# Designing a nanobody against a bacterial protein adenylyltransferase

The target, a bacterial protein adenylyltransferase: MEKDFFEEYIKHTEPEKKEKAYAWSIGIGLQDVDGIKPSKYLIETAKQNIEGEISLEQAEKMITAYYEEKPSRDEERNKEADEVALRITRIITEPAFSFTPNEYLSIHYRLFKGIYSHAGQIREYNITKKEWILNEKSVTYGSFSELFKTLEYDLSQEKSFNYKNLNMDEIIKHLALFVSKLWQIHVFAEGNTRTTAVFFIKYLKTLGFEVGNELFSEHSWYFRNALVRANYNDLKNGVFKTTEYLEKFLRNLLLGEKNILKNRDLHI

The starting nanobody, numbered sequentially like the target: EVQLVESGGGLVQAGGSLRLSCAASGSINFFLKAGWYRQAPGKQRVVVASINLQGNADYSNSVKGRFTISRDNAKNTVYLQMNSLKPEDTAVYYCWLRFFLGKEYWGQGTQVTVSS

Structure prediction before any mutation:
């Protein structure tokens, strides 16, 4: 549904408007990973920004005023969805990016300041999260006592990784492993998938990839479930972690492949 | 050490066709995005066409319907098929390639001259 609102900008308009439309589509689509949806008002505000009629700063003020005027407009967390969608759009279009643990924490802060009291803060307790595709079982997430060390280690390993002489299949597999391990740490109490996606999108751009297409707008929930399957073992029942599904998502995202992305295929 | 070899330019009559090629050579790199730019005498270099890894192409309004950009990933080559050429298409044409790990390269340029 939201894809249809920006399709005209993606297929038939100037490159600048096309880039803005893709960025908004990503910001809006990523709200699916937490089961929330932006308001219709955000969709119309995004169109004004795409057209060049307003800046992102003006759009943010409009969203704030929209909910201040009538707080009951915030239904099913659509205020959160609106604000985070806009903040994602801003962050992924910014050229600045540092491949560091502090950048990862800063992205979470920027996405969730004023929304989560823990914005930008590493959790101080262990978590579990029931997953429908795992029959209500949970991935094992990072230990609260090792979160920053693990984040620092994983990012340093990727920073030193040698991509020379890899073919595209090997690159896709490696990127799937990297992003799945980064996500598995689950540094924060909430907002881990949206933060990981934003960090990963900016990283992919530094590698020279374009990330402007419908994958995050239409398949963010598949992306989330693929990360789950990349990190879940149940050896007693013959379930093994696999990056297979995440690789399909990345091939569609980065290479323009047309692999079928069905969430029910990820169910154990 | 990537090297770009441009070819296919030259002199052609209005209404004619040319096909430009830009072949990338080097160890292991493959390009993620490519484009053709042109610079007429006394003017700024402007984009003509671009194509990304996914095969999506963009064209300037002045060449839509007449020019086609394509890529051959196995040969690390990008092409510009130029049909229905007009004298205003006269320019030096430069290929531009973005490789994995974000490195960008420009070709030396190839002259296209369209006579009336």
């Amino acid at each position: 549904m939201e894809k249809d609102f920006f399709e005209e900008y993606i297929k038939h308009t100037e490159p600048e408007k096309k880039e803005k439309a893709y960025a908004w589509s990503i910001g809006i689509g990523l709200q699916d990973v937490d089961g929330i949806k932006p308001s219709k008002y955000l969709i119309e505000t995004a169109k004004q920004n795409i057209e060049g009629e307003i800046s992102l700063e003006q759009a943010e003020k409009m969203i704030t005023a929209y909910y201040e005027e009538k707080p009951s407009r915030d239904e099913e967390r659509n205020k959160e969805a609106d604000e985070v969608a806009l903040r994602i759009t801003r962050i992924i279009t910014e050229p600045a990016f540092s491949f560091t643990p502090n950048e990862y924490l800063s992205i979470h802060y920027r996405l969730f300041k004023g929304i989560y009291s823990h914005a930008g803060q590493i959790r101080e307790y262990n978590i579990t999260k029931k997953e429908w595709i795992l029959n209500e079982k949970s991935v094992t997430y990072g230990s609260f006592s090792e979160l920053f060390k693990t984040l620092e280690y994983d990012l340093s390993q990727e920073k030193s990784f040698n991509y020379k002489n890899l073919n595209m299949d090997e690159i896709i597999k490696h990127l799937a492993l990297f992003v799945s391990k980064l996500w598995q740490i689950h540094v924060f109490a909430e907002g881990n998938t949206r933060t990981t996606a934003v960090f990963f999108i900016k990283y992919l751009k530094t590698l020279g990839f374009e990330v402007g297409n419908e994958l995050f707008s239409e398949h963010s929930w598949y992306f989330r479930n693929a990360l789950v399957r990349a990190n879940y073992n149940d050896l007693k029942n013959g379930v093994f972690k696999t990056t297979e599904y995440l690789e399909k998502f990345l091939r569609n995202l980065l290479l323009g492949e047309k692999n079928i992305l069905k969430n029910r295929d990820l169910h154990i | 050490e990537v090297q770009l070899v441009e070819s296919g330019g030259g002199l052609v009559q209005a209404g004619g066709s040319l096909r430009l090629s830009c072949a990338a050579s080097g160890s292991i790199n493959f390009f993620l995005k490519a484009g053709w730019y042109r610079q007429a005498p006394g003017k700024q270099r402007v984009v003509v066409a671009s194509i990304n890894l996914q095969g999506n192409a963009d064209y300037s309004n002045s060449v839509k319907g007449r020019f086609t950009i394509s890529r051959d990933n196995a040969k690390n080559t990008v092409y510009l098929q130029m049909n229905s050429l007009k004298p205003e298409d006269t320019a030096v044409y430069y290929c531009w390639l973005r490789f994995f790990l974000g490195k960008e390269y420009w070709g030396q340029g190839t002259q296209v001259t369209v006579s009336s």

All structures and binding effects here were computed, and none was measured in an experiment.

## CDR3 and CDR1 at the target's Leu207 to Phe209

With F100W, the binder was predicted to grip the target worse than the starting design, the initial running best. In CDR3, Trp100 reached the same largely hydrophobic target patch as Phe100: Tyr163, Ile171, Leu207 and Phe209. But the binder's Gly102 lost its backbone hydrogen bond to the target's Leu207, suggesting that the larger ring displaced the loop.

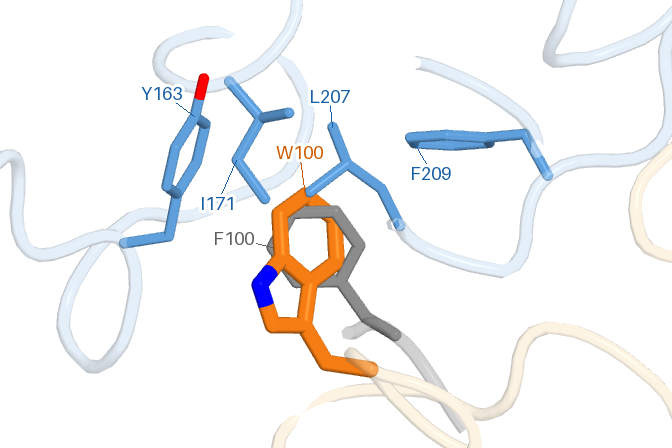
F100W beside the target's Tyr163, Ile171, Leu207 and Phe209, with the old side chain gray, the new one orange and target residues blue. Here and below, any dashes link polar atoms that lie close in one sampled model; a bond that most other predictions lack is treated as absent in the text.

The L32P variant performed far worse than the running best in the prediction. Leu32, in CDR1, had rested against the target's Gly208 and Phe209, and with proline no reliable binding arrangement emerged. Proline has less reach and constrains the backbone, either of which could have mattered.

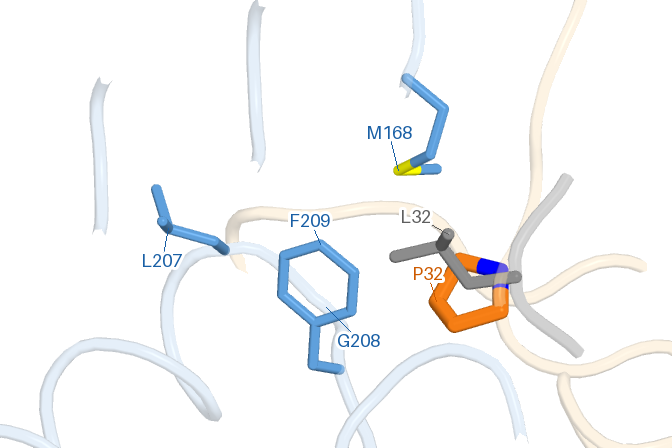
L32P laid onto the earlier design's pose, near the target's Leu207, Gly208 and Phe209.

Predicted affinity was also far lower for L32S, and again the binder could not be placed with confidence. Serine lacks proline's backbone constraint, so losing leucine's hydrophobic bulk was a plausible common cause.

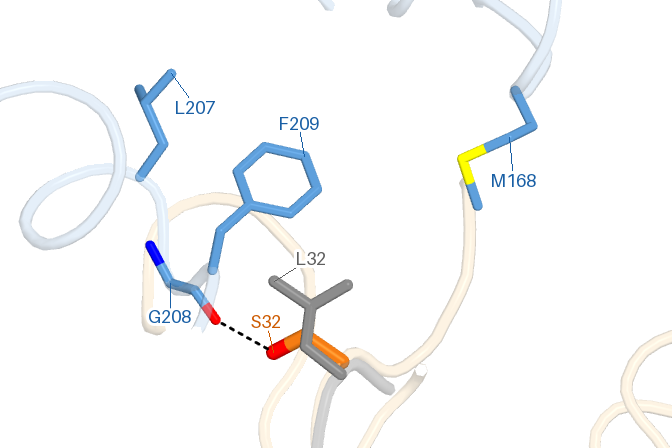
L32S near the target's Leu207, Gly208 and Phe209.

Computationally, the binder carrying G102W bound comparably to the running best. In place of glycine's backbone bond to the target's Leu207, Trp102 hydrogen-bonded to the backbone of Lys205 and Thr206 and lay against Gly208. This CDR3 position evidently had room for bulk, but the mutation was not kept.

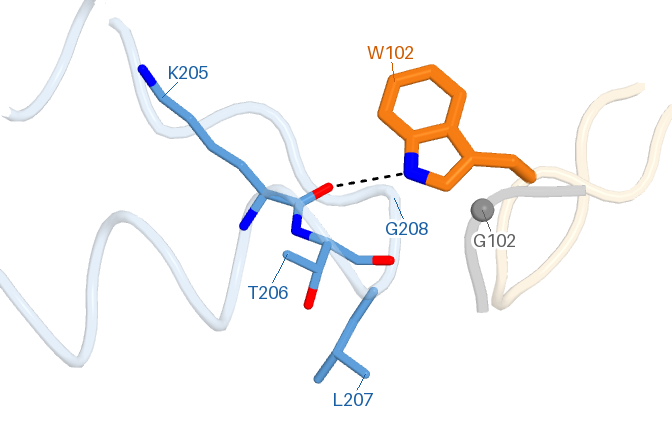
G102W with target residues Lys205 to Gly208.

L32R likely made a poorer binder than the running best. Arg32 only grazed the target's Gly208 and lost Phe209, while the binder's Lys33 gave up its salt bridge to the target's Glu210. A charged side chain seemed a poor substitute on this nonpolar surface.

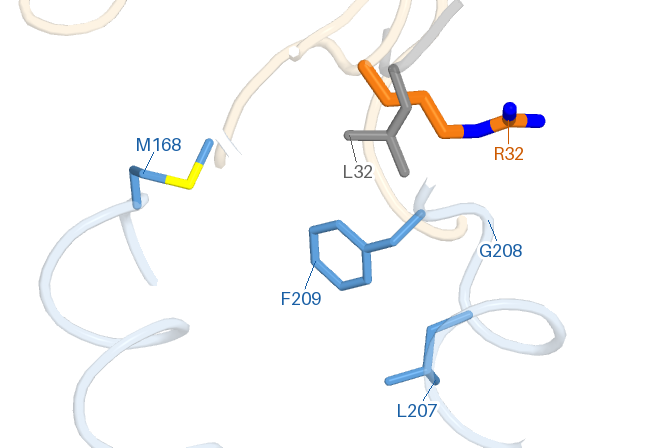
L32R near the target's Leu207, Gly208 and Phe209.

For the L32W variant, computed affinity declined sharply. Tryptophan kept both of leucine's contacts, but the binder's Leu101 lost its backbone hydrogen bond to the target's Leu207. Hydrophobicity alone was apparently not enough, and the side chain also had to fit.

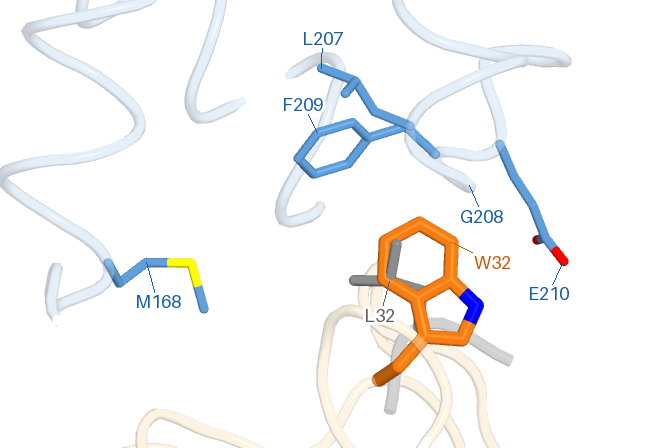
L32W with the target's Met168 and Leu207 to Glu210.

With L32I, K33R and F100M together, the binder's modelled grip was about the same. Ile32 preserved leucine's contacts, Arg33 kept the salt bridge to the target's Glu210, and Met100 covered the hydrophobic patch except for Ile171. These conservative swaps were tolerated as a group, and none was carried forward.

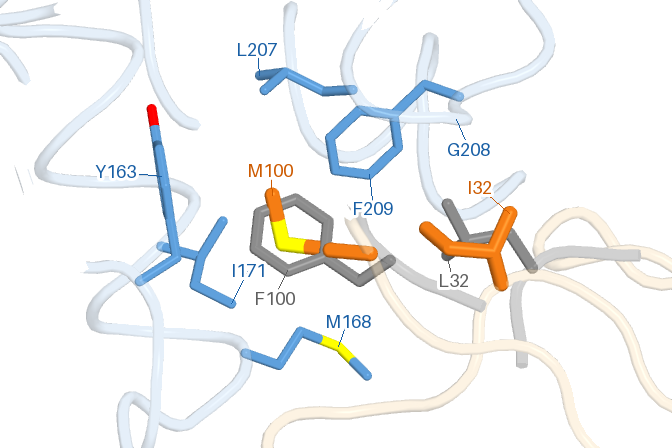
F100M and L32I with the target's Tyr163, Ile171, Gly208 and Phe209.

## Around the target's Asn165, Thr206 and Leu255

The variant combining I28K, L53I and G102N was predicted to perform better, and it became the running best. In CDR1, Lys28 reached the target's Asn165, where isoleucine had made no lasting contact. In CDR2, Ile53 held on to the target's Leu255 but left Phe209. Asn102 traded glycine's bond to the target's Leu207 for one to the Thr206 backbone, a natural partner for an amide. No single mutation could take the credit.

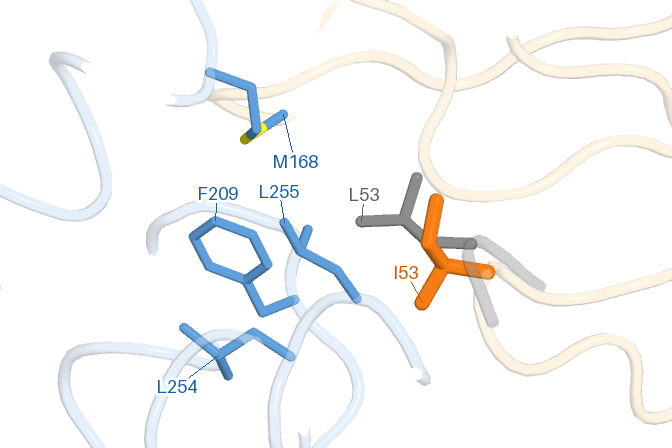
L53I with the target's Met168, Phe209, Leu254 and Leu255.

Reverting one of them with I53L left predicted affinity similar. Both side chains touched the target's Leu255, so the earlier gain probably owed more to the other two mutations. Ile53 stayed.

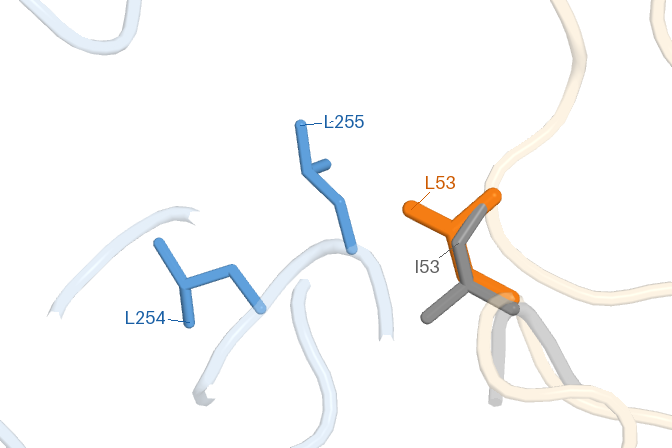
I53L beside the target's Leu254 and Leu255.

Computationally, the binder carrying L32Q, N56A and N102G bound far less favorably than the running best. Gln32 retained the target's Phe209 but not Gly208, Ala56 in CDR2 lost a faint contact with the target's Tyr22, and Gly102 dropped the bond to Thr206. The binder's Asn52 also stopped hydrogen-bonding to the target's Glu210. Earlier results made a polar residue at position 32 a suspect, though it was not isolated here.

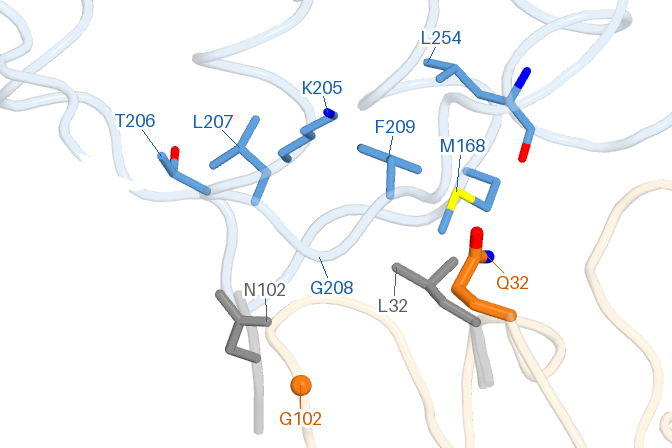
L32Q and N102G with target residues Lys205 to Phe209.

## The edges of the interface

K103E likely made a better binder, and this design became the running best. Neither lysine nor glutamate at this CDR3 position touched the target consistently, and the only new contact was between the binder's Asn29 and the target's Asn167. The contacts did not explain the gain, though the charge reversal may have suited nearby target lysines such as Lys164.

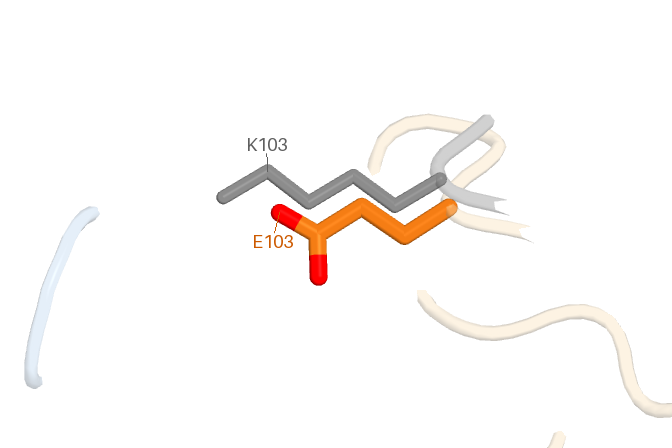
K103E, with no target residue close enough to be drawn.

For the F30L variant, computed affinity held steady. By this stage the binder's Phe30, in CDR1, only brushed the target's Leu255, and leucine made no persistent contact, so there seemed little to lose. Phe30 was retained.

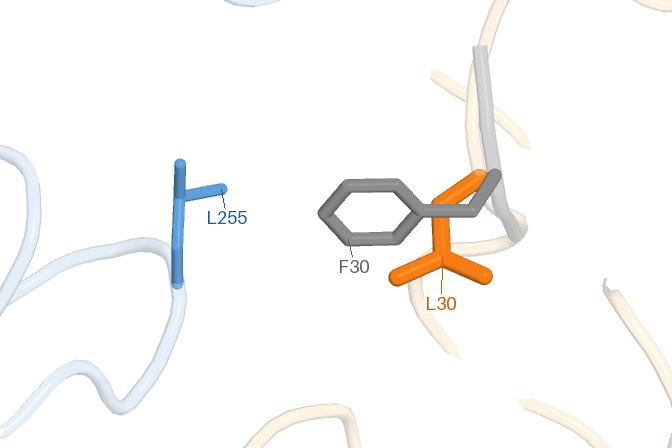
F30L near the target's Leu255.

## The hydrophobic patch and the target's Glu210

With I53F, F100M and L101V, the binder was predicted to grip the target worse. Phe53 spread from the target's Leu255 to Glu210, Leu254 and Gly256. Met100 kept the patch contacts, and Val101 kept the backbone bond to the target's Leu207 while also nestling against it. However, the whole binder shifted, and its Asn29 lost its hold on the target's Leu166 and Met168. Added contacts did not guarantee a better fit.

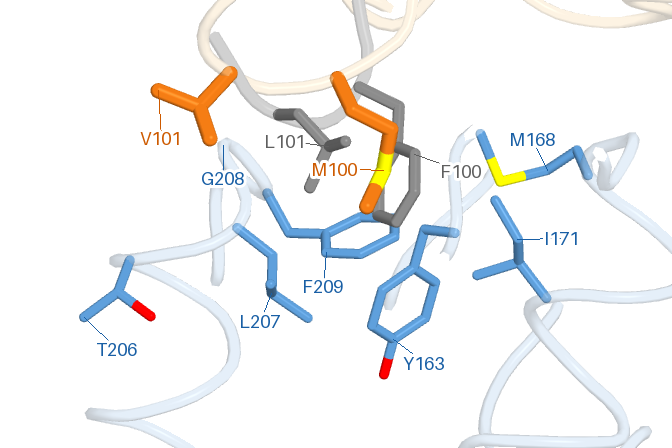
F100M and L101V with the target's Tyr163, Ile171, Leu207 and Phe209.

The K33S variant performed on par with the running best in the prediction. In CDR1, serine gave up lysine's salt bridge and scarcely reached the target's Glu210. The bridge appeared dispensable, perhaps because water competes for such charge pairs. Lys33 nonetheless stayed.

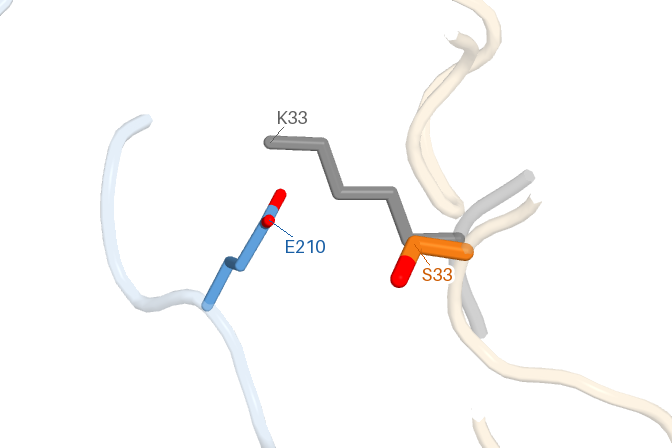
K33S beside the target's Glu210.

Predicted affinity was lower for the combination of N29F, K33T and F100I. In CDR1, Asn29 had hydrogen-bonded to the backbone of the target's Leu166 and Met168. Phenylalanine's ring cannot make those bonds, and it lay against Lys164 and Asn165 instead. Thr33 lost the target's Glu210, while Ile100 kept the patch contacts. Since the salt bridge had seemed expendable, the lost backbone bonds were a plausible cause.

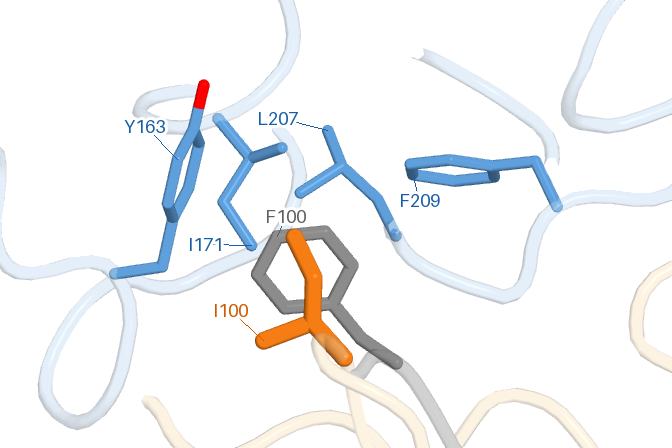
F100I with the target's Tyr163, Ile171, Leu207 and Phe209.

Computationally, the binder carrying F100Y bound far less favorably than the running best. Tyr100 still met the target's Tyr163, Ile171 and Phe209, but lost Leu207. As with tryptophan, a larger ring bearing a polar group seemed ill-suited to this patch.

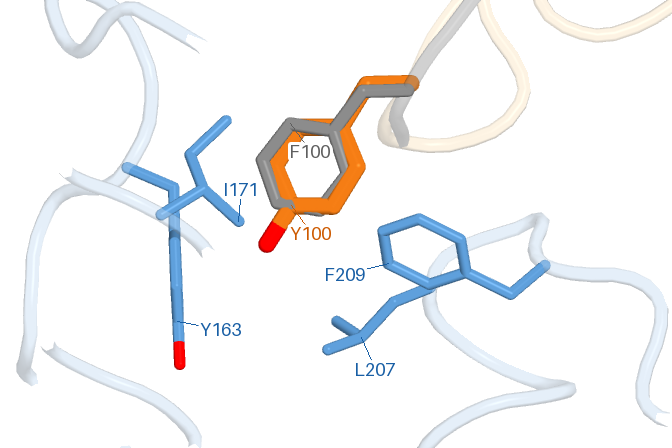
F100Y with the target's Tyr163, Ile171, Leu207 and Phe209.

F100I on its own likely made a better binder, and it became the running best. Isoleucine touched the same patch residues as phenylalanine. The binder's Asn29 moved from the target's Met168 to Ile171, and its Phe30 settled against Met168. The compact side chain may have let the loops seat better. This also pointed to N29F, K33T or the combination as the source of the earlier loss.

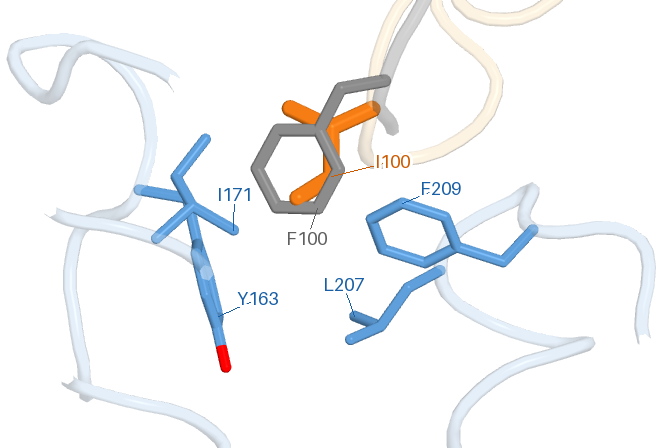
F100I alone, beside the target's Tyr163, Ile171, Leu207 and Phe209.

## What this target wants

The best design overall carried I28K, L53I, F100I, G102N and K103E. It was predicted to bind far better than the start, with a confidently modelled interface.

Its sequence: EVQLVESGGGLVQAGGSLRLSCAASGSKNFFLKAGWYRQAPGKQRVVVASINIQGNADYSNSVKGRFTISRDNAKNTVYLQMNSLKPEDTAVYYCWLRFILNEEYWGQGTQVTVSS

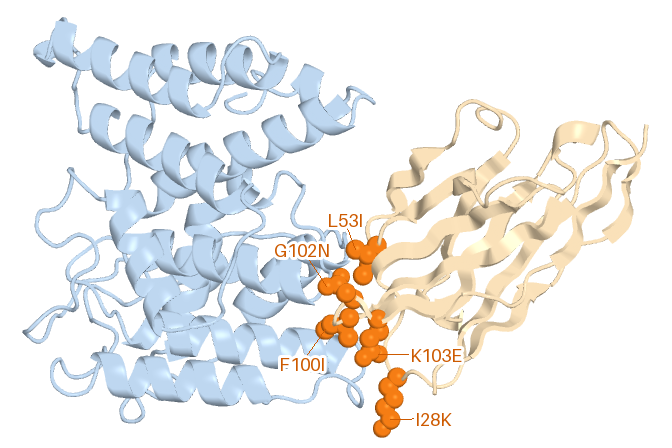
The final complex, with the target pale blue, the binder pale orange and the side chains that differ from the start as orange spheres.

The predictions favor medium-sized aliphatic side chains at two binder positions: isoleucine at 100, against the target's Tyr163, Ile171, Leu207 and Phe209, and leucine (or possibly isoleucine) at 32, against Gly208 and Phe209. Binder position 53 can be leucine or isoleucine, resting on the target's Leu255.

Around this core, the favored design hydrogen-bonds to the target's backbone: Asn29 to Leu166, Gln54 to Leu253, Arg98 to Gly208, Leu101 to Leu207 and Asn102 to Thr206. The binder's Asn52 also bonds to the target's Glu210. At the rim, the binder's Lys28 meets Asn165, and glutamate is favored over lysine at 103, where it formed a salt bridge with the target's Lys164 in the final model. Binder positions 30 and 33 appear more forgiving.

The predictions argue against proline, serine, arginine, tryptophan and probably glutamine at 32, against tyrosine and tryptophan at 100, and more tentatively against phenylalanine at 29.